# Mutations in a minibinder against an Spx/MgsR family regulator

The target is an Spx/MgsR family RNA polymerase-binding regulatory protein from Furfurilactobacillus.

Target sequence: MVIIYTTPFNRPSREAVQWFKRHNVPFTEIRITQHDRLSVKTLKRLIAASEDGVDSILARRSRSLKSISGLDTMSLNNLLKMMSLDSHLIHFPLIFDDERNILVTHGQEELGVFISHKERIAEMQALLRSHG

Starting binder sequence: MSELEKENEKLYNEVLEMAKKIKNPKIKAYLKQDLIDFYIAGKFNPDVDLEEIKQAFEYLKKIVEEQLEKEAQ

Co-folded model of the target and the binder:
């Protein structure tokens, strides 16, 4: 089961959900707010599935991140606690498949992992013919 | 390892290097995902037909070549 962690008023989150709906890929959306937070345990699980650790999920351009002094010297555990308490430090959407140990944090081109070879071929062939 | 296994490994690497040159990010990502899926199947699934894996790589190579040709225009 794929889980999509989203945040309100976030266009990339809405676009990711629309992609899964359009392709009929089963998923569960978990909306992260000030009241419904990502736990440190969950954040650790997500970075374990990532290639770049916490950098894969950190919102590097956020106002909240830019206001933190000493970020580069902070312990990982303290950073994760801050991210759990302030979701503005987290990049959204986070698209996670625990069973396959897959985390997708970037654009729609990486979502092809969730569709079949046949579906990927059909989309590539349509692109080749429409803009050739 | 068998000659077909060696041939498939060589073909996989060849097509992967060609696919890395593709500029269209969706086509590149989809092709790389298919290449990985077939490579894993050929490497670790004892029931797979290695000749079918070879045919899949050859088909993906044709798609890569078509896309690279269009991007060169």

Every structure here is generated by a model, and every effect on binding is predicted by evaluating those structures, not measured.

1. The mutation D34→V, in the binder's second helix, sends computed binding sharply down. In the starting design, D34 forms a hydrogen bond with target H117 and a salt bridge with target R120, lying close against both. Valine has neither a charge nor a side-chain hydrogen-bond acceptor, and the model finds no reliable placement for the variant. The likely reading is that this polar patch on a target helix needs a carboxylate partner. The starting design remains the current lead.

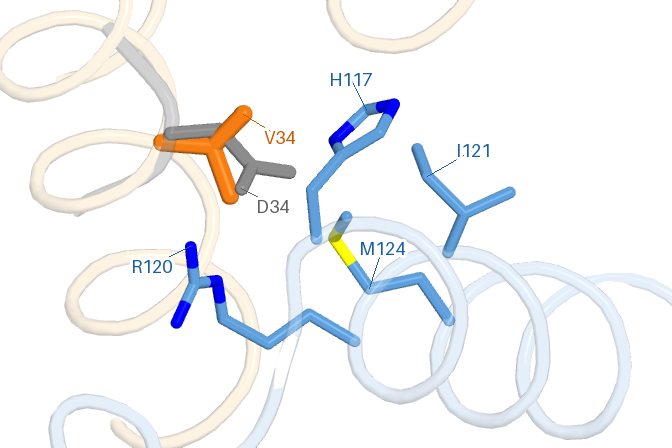
D34→V, overlaid on the earlier design's pose near target H117, R120, I121 and M124, with the old side chain gray, the new one orange and the target's residues blue. Here and below, any dashes link polar atoms that lie close in one sampled model; the description keeps to bonds found in a majority of the models.

2. With I27→M, also in the second helix, the binder is more likely to bind, by the model. I27 rests against target M124 and L127, and methionine keeps these neighbors while also reaching L128. A longer, unbranched side chain probably fits this hydrophobic stretch of helix more fully. Binder N24 and K70 also gain hydrogen bonds to the target backbone, at G132 and S130 respectively, which may contribute. M27 is carried forward in the current lead.

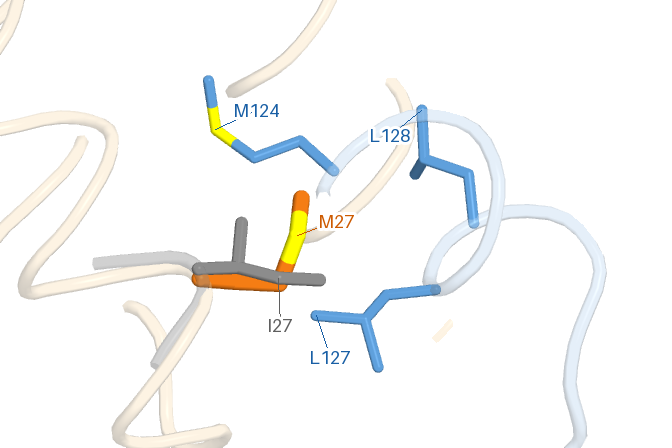
I27→M beside target M124, L127 and L128.

3. L31→V and Q33→R are made together in the second helix, and computed binding goes down. Binder L31 lies against target M124, which the shorter valine only grazes. R33 keeps the glutamine's contacts with target V113 and R120 and adds I102, but it brings a positive charge close to target R100. Elsewhere, binder A29 meets target E110 and binder I63 meets target L128, while N24 loses its hydrogen bond. Thinner hydrophobic contact and charge repulsion are both plausible costs, and this trial cannot separate them. Neither mutation is kept.

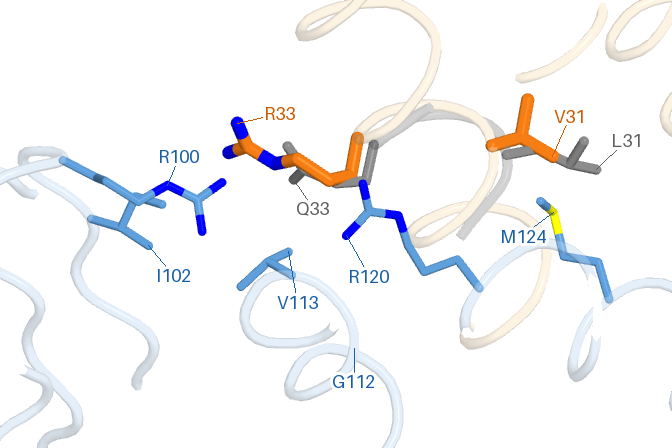
Q33→R and L31→V with target R100, I102, V113, R120 and M124.

4. Combining F38→K in the second helix with E66→K in the third leaves the binder far less likely to bind, by the model. In the current lead, F38 sits against target H117 and E66 against target L128. The variant has no dependable bound structure, so its contacts cannot be read. It gives up an aromatic partner for the histidine and adds positive charge near a patch that already holds target R120, either of which could be unfavorable, but the blame cannot be divided between the mutations here. Both are dropped.

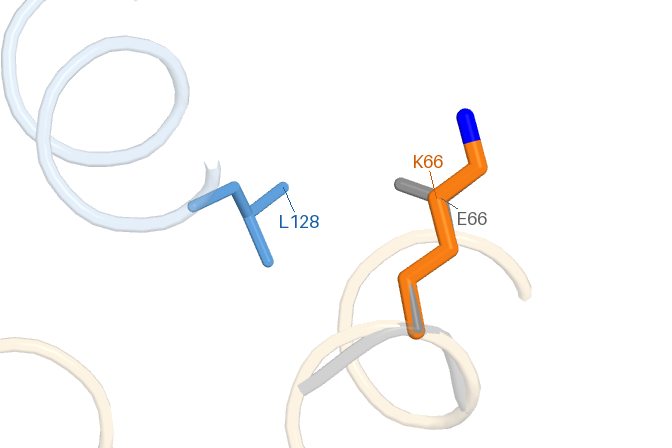
E66→K near target L128, overlaid on the earlier design's pose.

5. Computed binding falls steeply with N24→L and Y30→I. Binder N24, in a loop, has a hydrogen bond to the backbone of target G132. Y30, in the second helix, spreads across target G112, I115, R120, E123 and M124 and is hydrogen-bonded to E123. Leucine and isoleucine cannot make these side-chain hydrogen bonds, and isoleucine lacks the reach and flat face of the ring. The model cannot place the variant with confidence. The breadth of the tyrosine's contact makes its loss the stronger suspect, although it is not tested alone. The current lead stands.

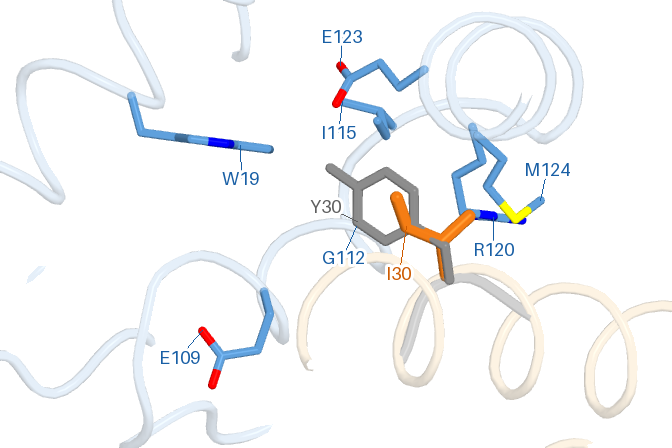
Y30→I, overlaid on the earlier design's pose among target G112, I115, R120, E123 and M124.

6. E66→K on its own makes the binder less likely to bind, by the model. Lysine touches target L128 just as glutamate does, so the local contact does not explain the decline. Elsewhere, binder N24 loses its hydrogen bond to target G132, and binder K70 loses contact with target H131. The drop is smaller than in trial 4, which suggests that F38→K adds a cost of its own there. E66 is retained.

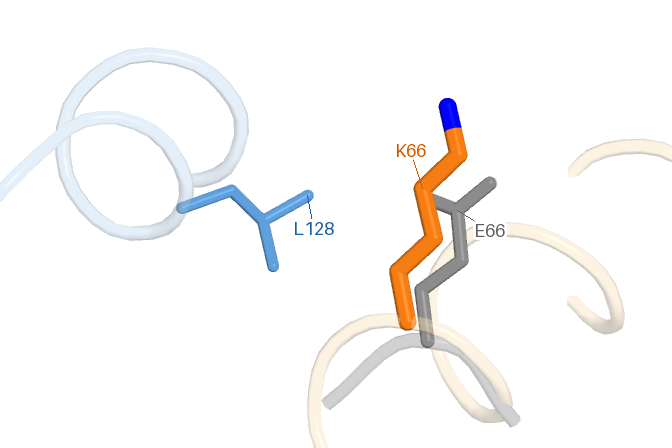
E66→K beside target L128.

7. Computed binding goes up with Q33→L. The binder's glutamine lies against target V113 and R120, and leucine keeps both while adding G112. A nonpolar side chain may sit more comfortably here than an amide that has no hydrogen-bond partner on the target. The gain comes even though binder N24 loses its hydrogen bond to target G132, so that bond appears dispensable. The current lead now carries M27 and L33.

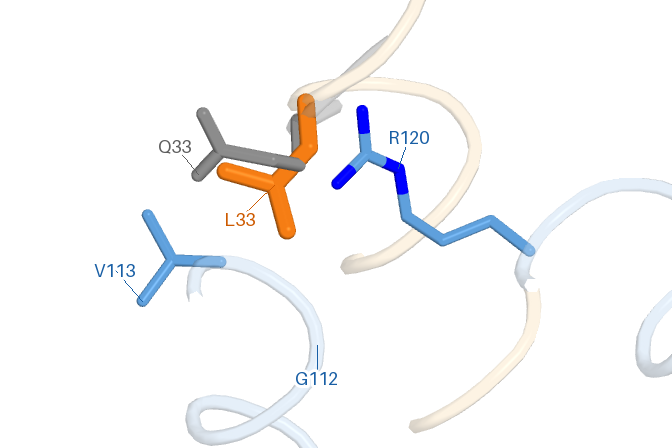
Q33→L with target G112, V113 and R120.

8. The pair L33→S and D34→A brings a large drop in computed binding. Before the change, binder L33 covers target G112, V113 and R120, while D34 engages H117 and R120 through its carboxylate. Both replacements are small and uncharged, and no convincing complex emerges. Since replacing D34 is enough to produce such a drop in trial 1, the missing carboxylate could account for this one, leaving the effect of serine unknown. The pair is discarded.

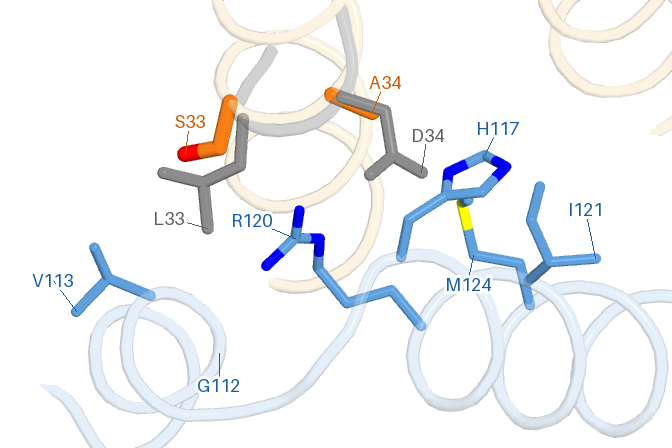
L33→S and D34→A, overlaid on the earlier design's pose near target G112, V113, H117 and R120.

9. Y59→W, in the third helix, lowers computed binding. The binder's tyrosine leans on target I121 and forms a hydrogen bond with target Q125. Tryptophan preserves the contact with I121 but not the hydrogen bond, and binder K70 also loses its bond to the backbone of target L128. A larger ring apparently does not make up for a well-placed hydroxyl. Y59 stays.

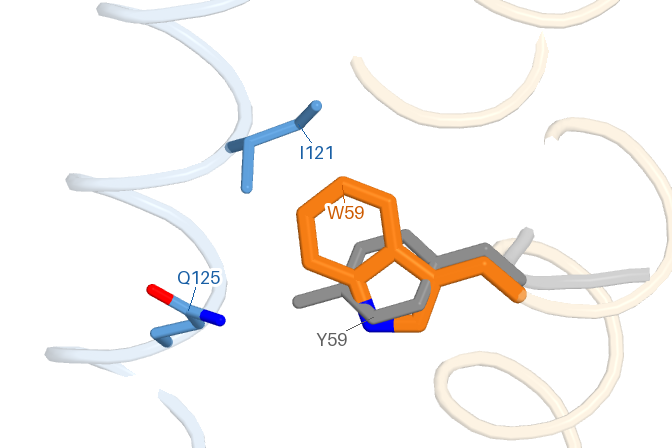
Y59→W beside target I121 and Q125.

10. After K26→E, in the second helix, the binder is much less likely to bind, by the model. In the current lead, K26 forms a salt bridge with target E123 and touches L127, and in the starting design it also lies against target E109. The variant has no trustworthy placement. Reversing the charge puts a carboxylate near these target glutamates, so repulsion may matter as much as the lost bridge, or more. The lysine is kept.

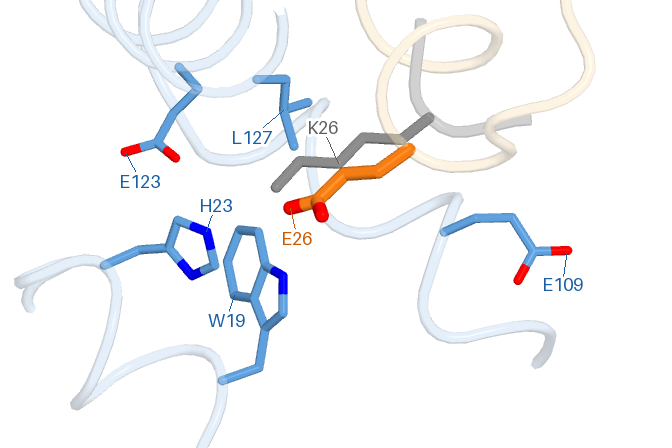
K26→E with target E109, E123 and L127.

11. L33→Q together with D34→N takes computed binding far below that of the current lead. The first mutation restores the starting residue beside target V113 and R120. The second keeps the shape of aspartate and its capacity for hydrogen bonding, but removes the charge that pairs with target R120. The model no longer settles on a bound arrangement. Because the design with Q33 and D34 has a well-defined interface in trial 2, and this variant differs from it only by the asparagine, the charge at position 34 looks decisive. Neither mutation goes forward.

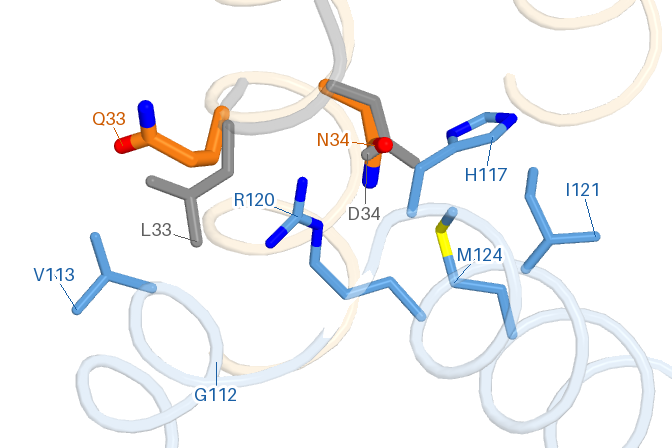
D34→N and L33→Q, overlaid on the earlier design's pose near target G112, V113, H117 and R120.

12. D37→E, in the second helix, leaves computed binding essentially unchanged. Aspartate and glutamate each form a salt bridge with target R120, and the only loss elsewhere is binder K70's hydrogen bond to the backbone of target L128. The flexible arginine can presumably meet a carboxylate at either length. With no clear gain, the current lead keeps D37.

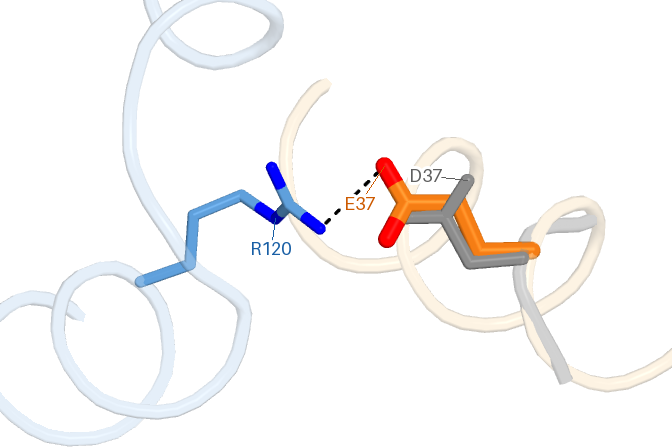
D37→E beside target R120.

13. With L33→R and F38→H, computed binding goes down by a wide margin. The binder exchanges the leucine against target G112, V113 and R120 for a positive side chain, and the phenylalanine against target H117 for a smaller, more polar ring. The resulting complex is too uncertain to give contacts. Arginine at position 33 approaches target R100 in trial 3, so repulsion is again possible, but weaker ring contact at position 38 could also be responsible. Both mutations are set aside.

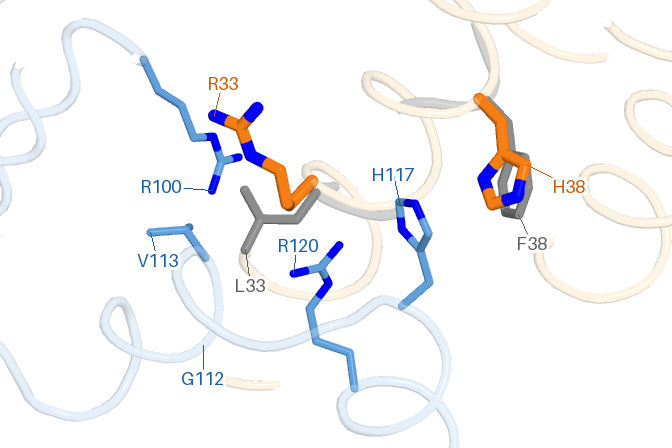
L33→R and F38→H with target R100, G112, V113, H117 and R120.

14. L33→G and K70→Y together make the binder more likely to bind, by the model. Glycine gives up the leucine's contacts and only brushes target R100, V113 and R120. In the third helix, binder K70's hydrogen bonds to the backbone of target L127 and L128 give way to a tyrosine ring against target H131. The second helix also sits differently: binder A29 meets target E110 and G112, and binder K26 leaves target E123 and L127 for E109. Removing the side chain at position 33 may allow this reseating, and the ring may suit the histidine, but neither mutation can claim the gain alone. The design evidently manages without K26's salt bridge, which favors repulsion as the explanation for trial 10. G33 and Y70 join M27 in the current lead.

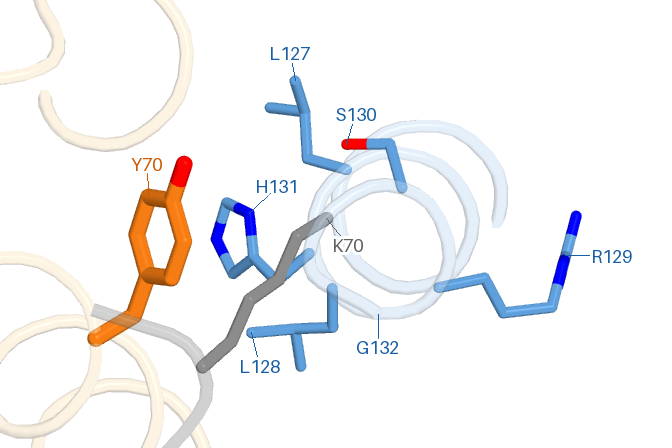
K70→Y beside target L127, L128, S130 and H131.

15. Computed binding declines with I40→V and Y70→K. Binder I40, in the second helix, reaches target R100, whereas the shorter valine makes no consistent contact with the target. The restored lysine forms hydrogen bonds with target S130 and the backbone of L127, but the ring contact with H131 is gone, as is binder Q67's hydrogen bond to that histidine. The new bonds do not seem to compensate for what is lost, although the share of each mutation is unknown. I40 and Y70 remain.

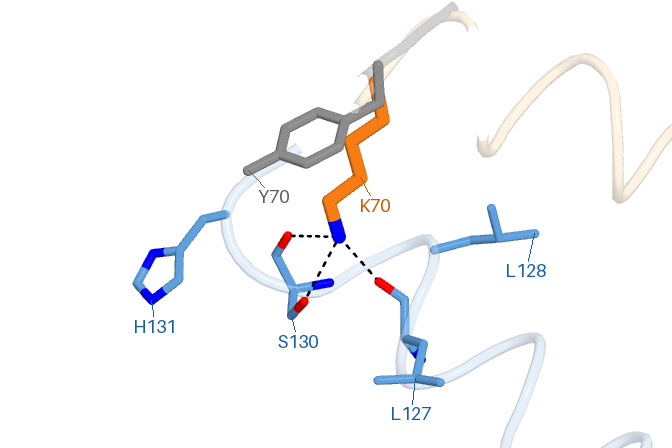
Y70→K with target L127, L128, S130 and H131.

16. P25→H and A29→F, both early in the second helix, leave the binder far less likely to bind, by the model. Binder P25 sits against target E109, while histidine only skims E109 and E110. Binder A29 touches target E110 and G112, and phenylalanine keeps only E110. The backbone of binder G33 gains a hydrogen bond to target R120, but binder K32 loses contact with target V113. That larger side chains make less contact suggests they disturb a close approach between the helices, though either mutation could be the cause. The current lead is unchanged.

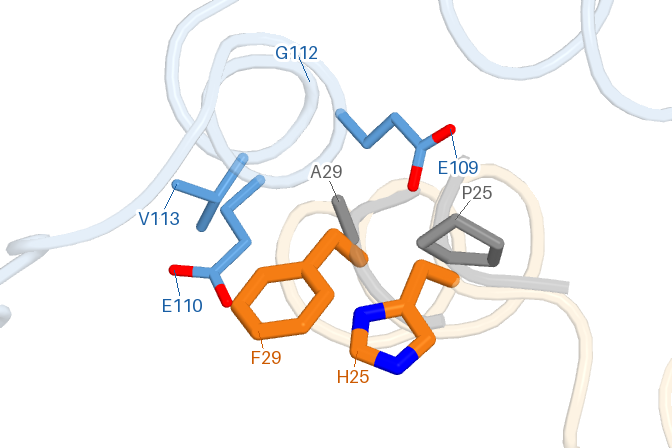
A29→F and P25→H with target E109, E110, G112 and V113.

17. L31→F causes a steep fall in computed binding. The binder's leucine rests on target M124, and with phenylalanine the model offers no credible complex. The rigid ring may crowd the methionine or disturb the binder's own helices. Since valine hardly reaches M124 in trial 3, the position seems to suit a side chain of about leucine's size and shape. L31 is retained.

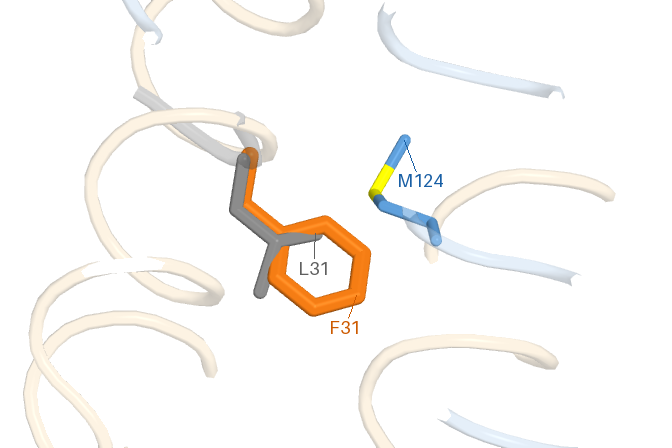
L31→F beside target M124.

The best design overall comes from trial 14 and differs from the start by I27→M, Q33→G and K70→Y. It is far more likely to bind than the starting design, by the model, and its interface is predicted with confidence.

Final binder sequence: MSELEKENEKLYNEVLEMAKKIKNPKMKAYLKGDLIDFYIAGKFNPDVDLEEIKQAFEYLKKIVEEQLEYEAQ

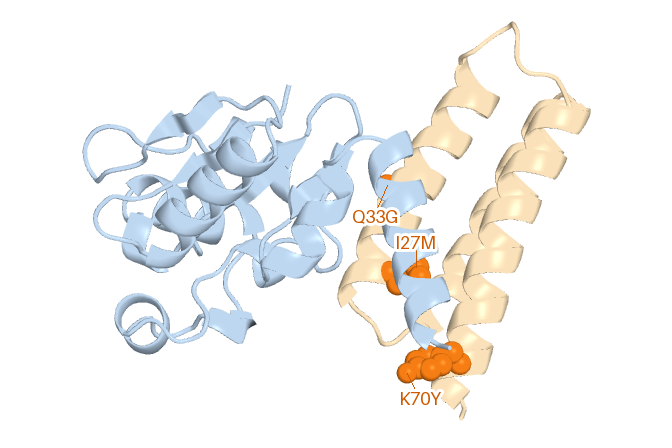
The whole final complex, with the target pale blue, the binder pale orange and the side chains that differ from the start shown as orange spheres.

Against this target, the predictions favor acidic side chains facing the basic patch. The clearest case is binder D34, which engages target H117 and R120; every variant that neutralizes it fares far worse. Binder D37 pairs with target R120 and R100, and glutamate serves about as well where tested. Positive charge at binder positions 33 and 38 appears only in poorer variants, though never as the sole mutation. Near target E109 and E123 the preference is reversed, and an acid at binder position 26 is to be avoided.

Along target M124, L127 and L128, the predictions favor hydrophobic side chains that fit: methionine at binder position 27 and leucine, not a bulky ring, at 31. Binder Y59 supplies both a ring for target I121 and a hydroxyl for Q125, and E66 is preferred to lysine. On the less direct evidence of paired mutations, the model also favors the broad contact of binder Y30, the rings of F38 and Y70 against target H117 and H131, and I40 against target R100. Where the binder passes target E109 to V113, it favors compact residues at 25 and 29, and at 33 either leucine or, in combination with Y70, glycine.